The surface of bacterial phosphopantetheine adenylyltransferase covered by this nanobody consisted mainly of helices and loops, with a hydrophobic patch beside a polar, partly charged region. All structures and shifts in binding described here came from computation, not from experiment.

The target sequence was: MHTKAVYPGTFDPITNGHADLIERAANMFAHVIVGIAANPSKKPLFSLQERVDLIKEVTEHLPNVEVIGFEGLLADFADSQGATVLIRGLRAVSDFEYEFQLANMNRRLNPNLESIFLTPAEENSFISSTLVKEVALHRGKVDQFCHPAVQAALKEKLQQ

The starting nanobody was: EVQLVESGGGLVQPGGSLRLSCAASGRTFSILWMAWYRQAPGKGRELVAGILSTGLTNYADSVKGRFTISRDNAKNTLYLQMNSLRPEDTAVYYCAALAIPADRDPYDDDGVEKYWGQGTLVTVSS

This is the structural model for those sequences.
């Protein structure tokens, strides 16, 4: 079976929580697409291209992972890539409420698309992009939460 | 969603100690991270110390070895033990939390909001 899966998100920036899930997905599926939503209305700290470049560097050791930026509906993007699986991360009970709603909506938009849920290792389960940005903005150390390339990019973006 | 109430501020002489408390209520199960910030007169708000739900801590260099952050998960209370206080520690100290809100955008893969307490004044002077 040669199942292709999409792991979508904003990834502003990619965290160790995201990287954990990408690694797990890469071990389960023949091909994993990390789909980066442009999301300009969210006013991301990093440009779409910066996010793509960072994730490519973080995932360069995974030969079956491809990184693609997209605009528009996730269900349409998944169809355009020939993917039949959406991978979503769960950190807490609160995440499940919204992820269940999203899974139902995406299935209505694309009946061939099935959502699956992965959880990160316990040590990574409480990491978020907002936490990483918050700690970095106030000159805290983020080495526990993200890849060294992301750490360097944060220092540069926030002018140290 | 999440409410934070600080206590324990006051006037203390240099070299003294204070213990700040922050009681969390509401949707406390959704809290990922709690922290103490401070704002001195005429300055921006800065992170002092933070703690993840797992117990992992982060400290500003200026307070390492003098301040200890801790959390009582059963009471949903955050503490900051401040020892060897200096006049430059004078500030309003704020409790903050990052939590998953009940009413979030389903497309938001980050999905957290920041909540603040009212602040408690710490004055260190001789």
């Amino acid at each position: 079976m040669h199942t292709k899966a999409v792991y979508p998100g904003t990834f502003d920036p990619i965290t160790n929580g995201h990287a954990d899930l990408i690694e797990r997905a890469a071990n389960m599926f023949a091909h994993v697409i990390v789909g980066i939503a442009a999301n300009p209305s969210k006013k991301p700290l990093f440009s779409l291209q910066e996010r793509v470049d960072l994730i490519k560097e973080v995932t360069e050791h995974l030969p079956n992972v491809e990184v693609i930026g997209f605009e528009g509906l996730l269900a349409d993007f998944a169809d355009s890539q020939g993917a039949t699986v959406l991978i979503r991360g769960l950190r807490a009970v609160s995440d499940f409420e919204y992820e269940f709603q999203l899974a139902n909506m995406n299935r209505r938009l694309n009946p061939n698309l099935e959502s699956i849920f992965l959880t990160p290792a316990e040590e990574n389960s409480f990491i978020s992009s907002t936490l990483v940005k918050e700690v970095a903005l106030h000159r805290g150390k983020v080495d526990q939460f993200c890849h060294p390339a992301v750490q360097a990019a944060l220092k540069e973006k926030l002018q140290q | 969603e999440v409410q934070l109430v600080e206590s324990g501020g006051g006037l203390v002489q240099p070299g003294g100690s204070l213990r700040l408390s922050c009681a969390a209520s509401g949707r406390t199960f959704s809290i990922l991270w709690m922290a103490w910030y401070r704002q001195a007169p005429g300055k921006g708000r800065e992170l002092v110390a933070g703690i993840l739900s797992t117990g992992l801590t982060n400290y500003a260099d200026s307070v390492k070895g003098r301040f200890t952050i801790s959390r009582d998960n059963a009471k949903n209370t955050l503490y900051l033990q401040m020892n060897s206080l200096r006049p430059e520690d004078t500030a309003v100290y704020y409790c903050a939390a990052l939590a998953i809100p009940a009413d979030r955008d389903p497309y938001d893969d980050d999905g957290v909001e920041k909540y603040w307490g009212q602040g408690t004044l710490v004055t260190v002077s001789s």

Residues were numbered sequentially along each chain, without an antibody scheme. Initially, the binder's CDR1 and CDR2 covered target F126, L131, V135 and F145, its framework met target E134 and H138, and CDR3 reached target T10, Y98 and T130. Each candidate was made from, and compared with, the best design to that point, termed the parent sequence.

The CDR3 substitutions P101S and P106E were together favored by the calculation. Both prolines had only grazed the target. S101 made no lasting contact, but E106 lay against target L102 and formed a backbone hydrogen bond with target Y98. Removing the rigid prolines may have let the loop settle, although neither substitution could be credited alone. Both entered the parent sequence.

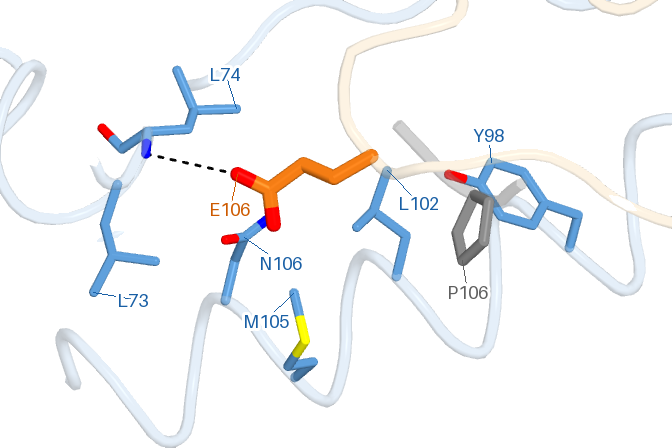
P106E near target L74, Y98 and L102, with the old side chain in gray, the new in orange and target residues in blue. The close-ups each come from a single predicted structure, whose polar contacts are dashed; the discussion ignores those that don't recur across predictions.

With R104M in CDR3, the modelled interaction became weaker. Arginine had formed salt bridges with target D95 and E99, despite lying near the positive target R91. Methionine still rested on target Y98 but could not pair with the acids, suggesting that their attraction had outweighed the repulsion. Arginine was retained.

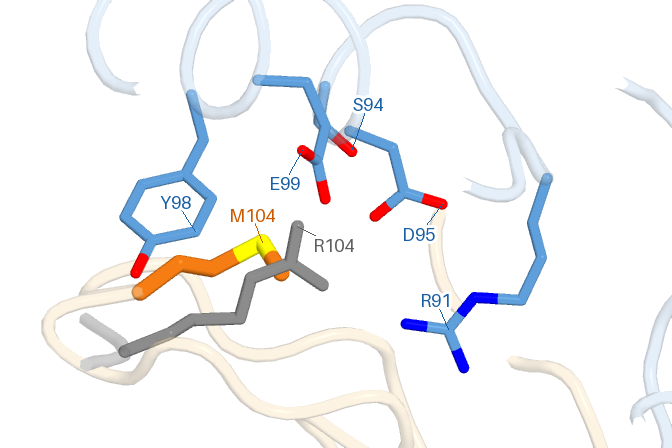
R104M among target R91, D95, Y98 and E99.

A candidate combining F29V in CDR1 with D108E in CDR3 ranked about level with the parent sequence. Binder position 29 merely brushed target S94 with either side chain. The longer E108 gained a salt bridge to target K42 and a backbone hydrogen bond to target R88, while binder R104 lost its bridge to target E99. These changes may have cancelled, and neither substitution was kept.

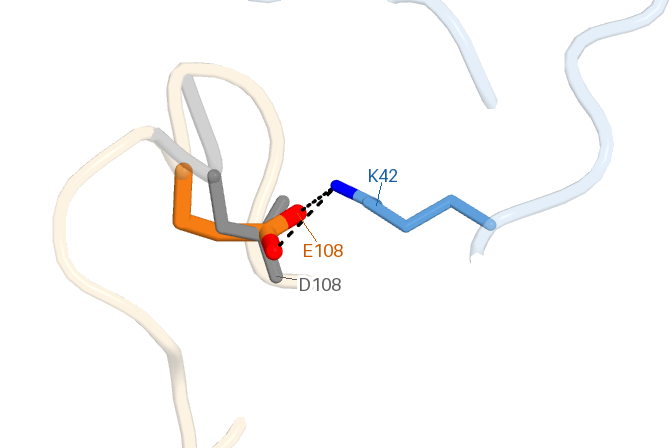
D108E beside target K42.

S53P in CDR2 and D109I in CDR3 made the nanobody far less likely to bind, by the model. Binder S53 had touched target F126, and D109 had hydrogen-bonded to target H18 and the backbone of target T10 and F11. The rejected candidate could not be placed reliably, so its contacts were unknown. Isoleucine's inability to replace those bonds was a plausible cause, as was distortion of CDR2 by proline.

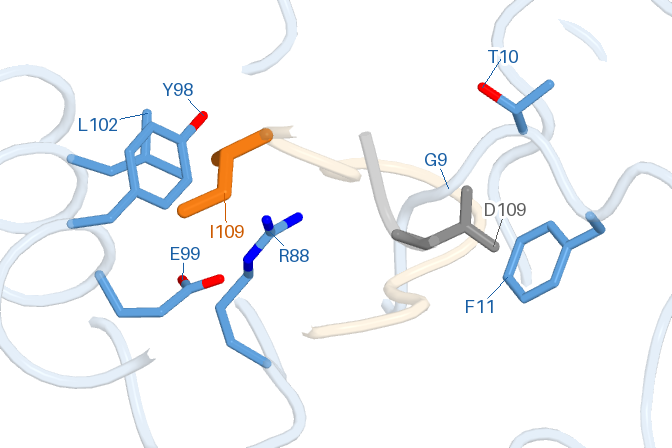
D109I near target G9, T10 and F11, with the candidate laid onto the earlier design's pose.

The CDR3 substitution D110N ranked lower and was discarded. Asparagine preserved the aspartate's contacts with target R91, S128, S129 and T130, so these did not explain the result. Neutralizing the side chain may have weakened its hydrogen bonds; elsewhere, binder R104 lost its salt bridge to target E99.

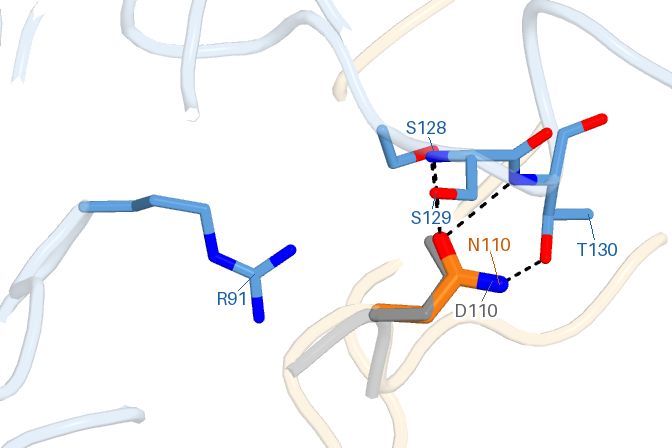
D110N beside target R91, S128, S129 and T130.

The candidate carrying V112D, also in CDR3, was predicted to bind more tightly. Valine had simply rested against target T130. Aspartate kept that contact, formed a salt bridge with target R91 and took over a hydrogen bond to target S128 from binder D110. A small acid apparently suited this basic, hydroxyl-rich spot, and V112D joined the parent sequence.

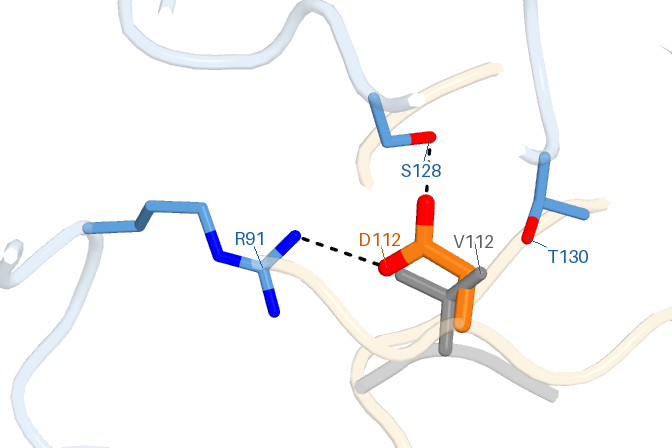
V112D beside target R91, S128 and T130.

The calculation strongly disfavored T57H in CDR2 combined with R104W in CDR3. Binder position 57 kept its backbone hydrogen bond to target Q144, although neighboring N58 lost its own bond to that residue. Tryptophan still contacted target Y98 but forfeited the salt bridge to target D95. As with methionine, the missing charge was a likely cause, though H57 may have contributed. Neither was adopted.

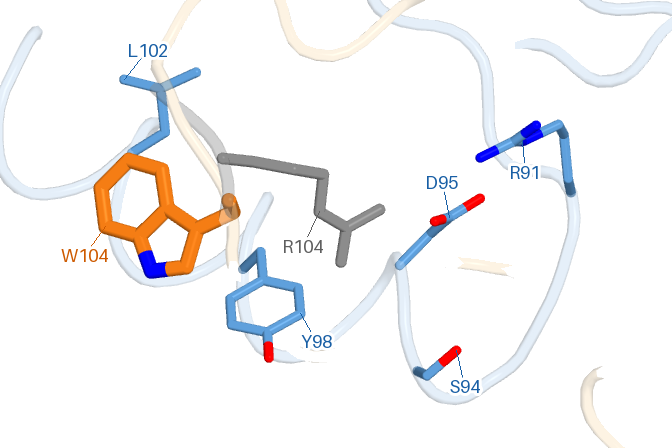
R104W among target R91, D95, Y98 and L102.

The adjacent CDR3 substitutions E106P and Y107F ranked far lower and were dropped. Binder E106 had contacted target L74 and L102, with backbone hydrogen bonds to target R88 and Y98, whereas proline only skimmed R88. Binder Y107 had lain against target A37 and F70 and hydrogen-bonded to target T10, G72 and L74, whereas phenylalanine held no stable contact. Constraining the backbone while removing the hydroxyl probably dislodged this segment.

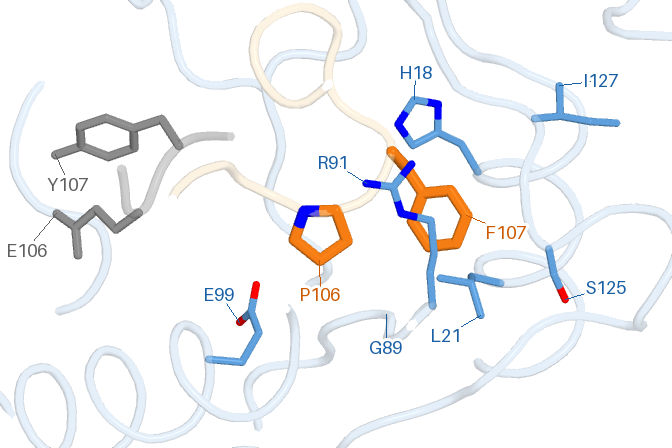
Y107F and E106P near target H18, R91, E99 and I127, with the old binder laid onto the new pose.

When N58Y in CDR2 accompanied E106P, predicted binding weakened. Y58 kept the hydrogen bond to the target K141 backbone and added packing against target G140 and K141, but lost the bond to target Q144. P106 retained only the contact with target L102. Proline's restricted backbone and missing amide hydrogen again seemed unsuitable, although its effect was not isolated. The parent sequence stood.

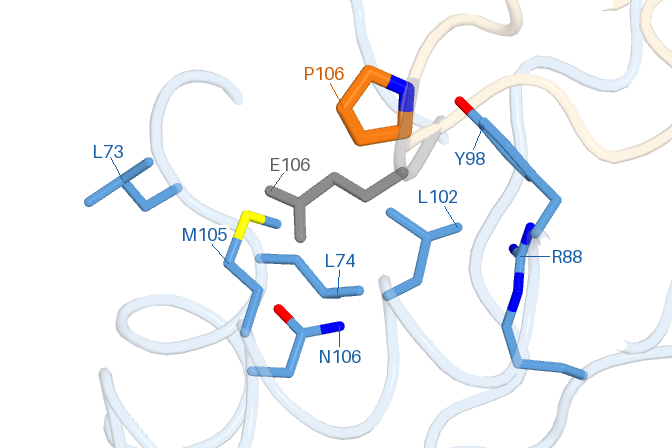
E106P among target L74, R88, Y98 and L102.

On its own, L52F in CDR2 made the modelled interaction much weaker. Leucine had touched target F126, and phenylalanine also reached target L131 and F145. However, binder S53 lost contact with target F126, binder T57 with target Q144, and binder L47 with target G140. The larger ring may have displaced its neighbors from the surface, and leucine stayed.

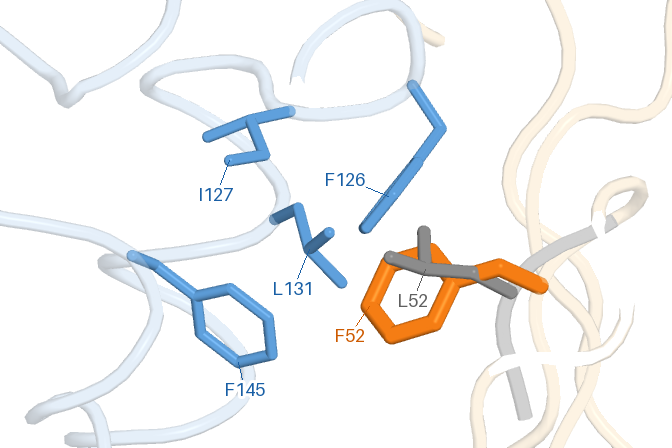
L52F against target F126, L131 and F145.

The CDR3 pair D105F and D112F was heavily disfavored by the calculation and set aside. Binder D105 had made a backbone hydrogen bond to target Y98, and D112 had engaged target R91, S128 and T130. No dependable arrangement of the new complex emerged. Bulky, uncharged rings presumably fitted these polar surroundings poorly, but their separate effects could not be judged.

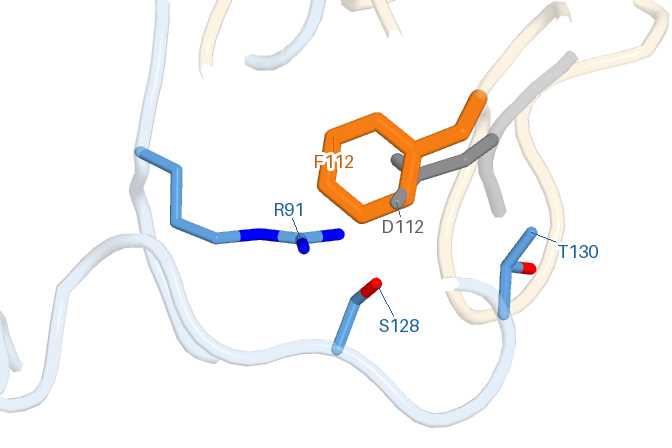
D112F near target R91, S128 and T130.

A candidate with L32D in CDR1 and I100N in CDR3 was predicted to bind far more weakly. D32 stayed against target F126 and gained a salt bridge to target R91, while N100 replaced packing on that arginine with a hydrogen bond. The contacts alone did not explain the decline. Stripping water from polar groups beside an aromatic ring may have cost more than the new bonds returned. Both substitutions were rejected.

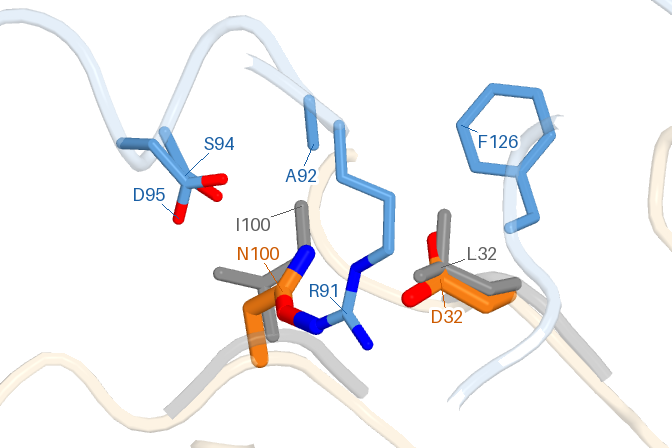
I100N and L32D near target R91, A92 and F126.

Pairing Y107F with K114L in CDR3 lowered the ranking, leaving the parent sequence unchanged. This time F107 remained against target A37 and F70 and also packed against target L74, but it lost the hydrogen bonds to the backbone of target G72 and L74. L114 still touched target E134 without the lysine's salt bridge. Either polar loss could have been responsible.

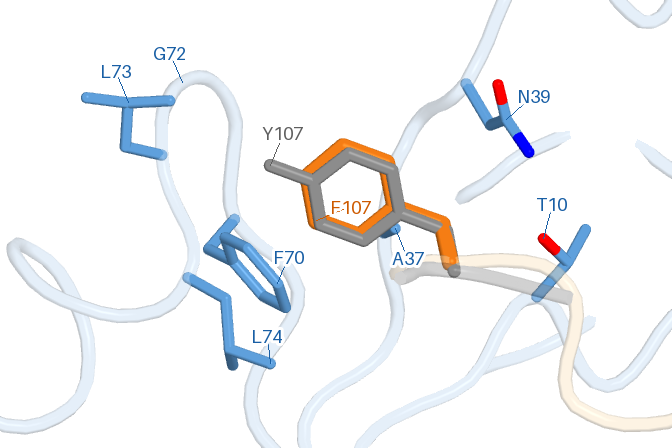
Y107F among target A37, F70, G72 and L74.

With L32I in CDR1 and I100M in CDR3, the modelled interaction grew stronger. I32 maintained the contact with target F126. Whereas binder I100 had rested only on target R91, the longer, flexible methionine also reached target A92 and F126. Broader nonpolar packing was a reasonable explanation, though the substitutions were not tested separately. Both were carried into the parent sequence.

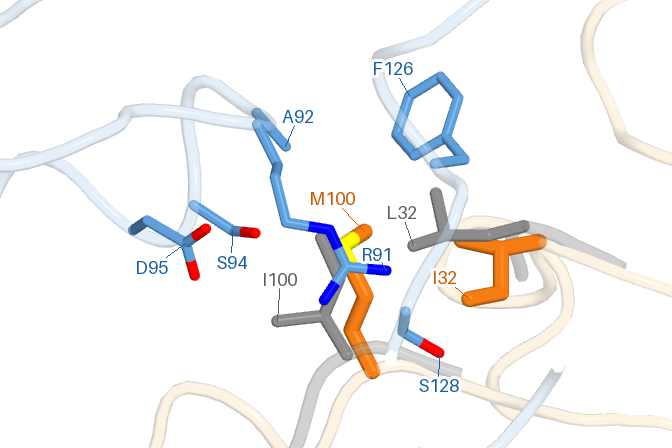
I100M and L32I beside target R91, A92 and F126.

W33L in CDR1 together with G111Y in CDR3 ranked far below the parent sequence. Tryptophan had spanned target L131, V135 and F145, whereas leucine met target F126 instead. Y111, replacing a glycine without persistent contacts, scarcely reached target T130. The nanobody shifted, and its I32 left target F126. Loss of the broad ring, of glycine's flexibility, or of both may have unseated it, and neither substitution was kept.

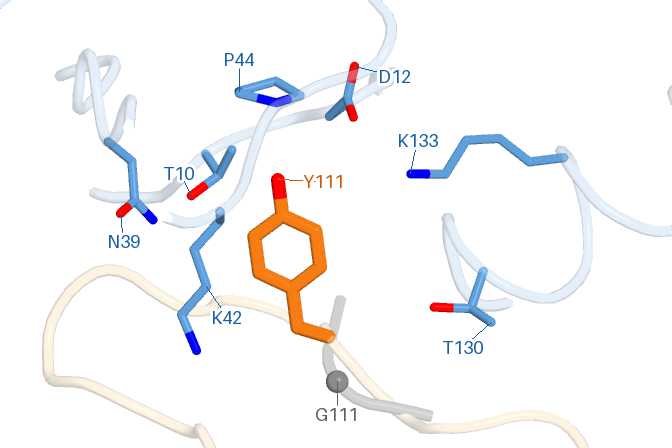
G111Y near target T10, K42, T130 and K133.

The best design overall carried L32I, I100M, P101S, P106E and V112D. It ranked far higher than the starting nanobody, and its interface was predicted with confidence.

Its sequence was: EVQLVESGGGLVQPGGSLRLSCAASGRTFSIIWMAWYRQAPGKGRELVAGILSTGLTNYADSVKGRFTISRDNAKNTLYLQMNSLRPEDTAVYYCAALAMSADRDEYDDDGDEKYWGQGTLVTVSS

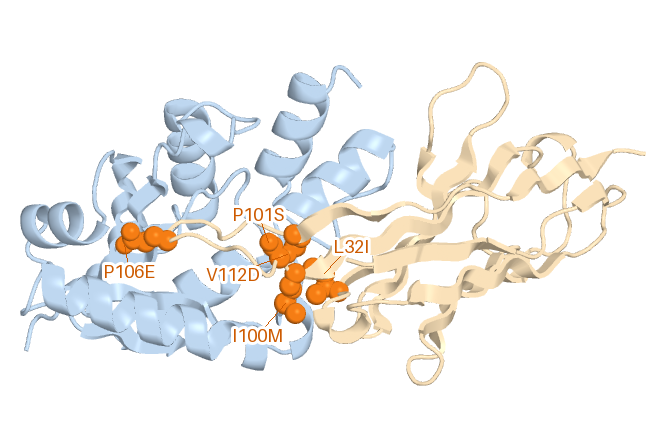
The whole final complex, with the target in pale blue, the binder in pale orange and side chains differing from the start as orange spheres.

Taken together, the predictions favored a CDR3 that matched the target's charges and hydrogen-bonding groups. Single substitutions supported binder R104 opposite target D95, binder D110 at target S129 and T130, and binder D112 beside target R91 and S128. Paired substitutions suggested, less certainly, keeping binder D109 against target T10 and F11, the hydroxyl of binder Y107 at target G72 and L74, and binder K114 beside target E134, with glutamate rather than proline at binder position 106.

Over the hydrophobic patch of target F126, L131, V135 and F145, the predictions favored nonpolar side chains of fitting size: binder I32, W33, L52 and M100. They argued against phenylalanine at binder position 52, polar residues at 32 and 100 together, and neutralizing the charged CDR3 anchors. Added contacts did not by themselves strengthen predicted binding, which appeared to depend on each side chain suiting both the space and the chemistry around it.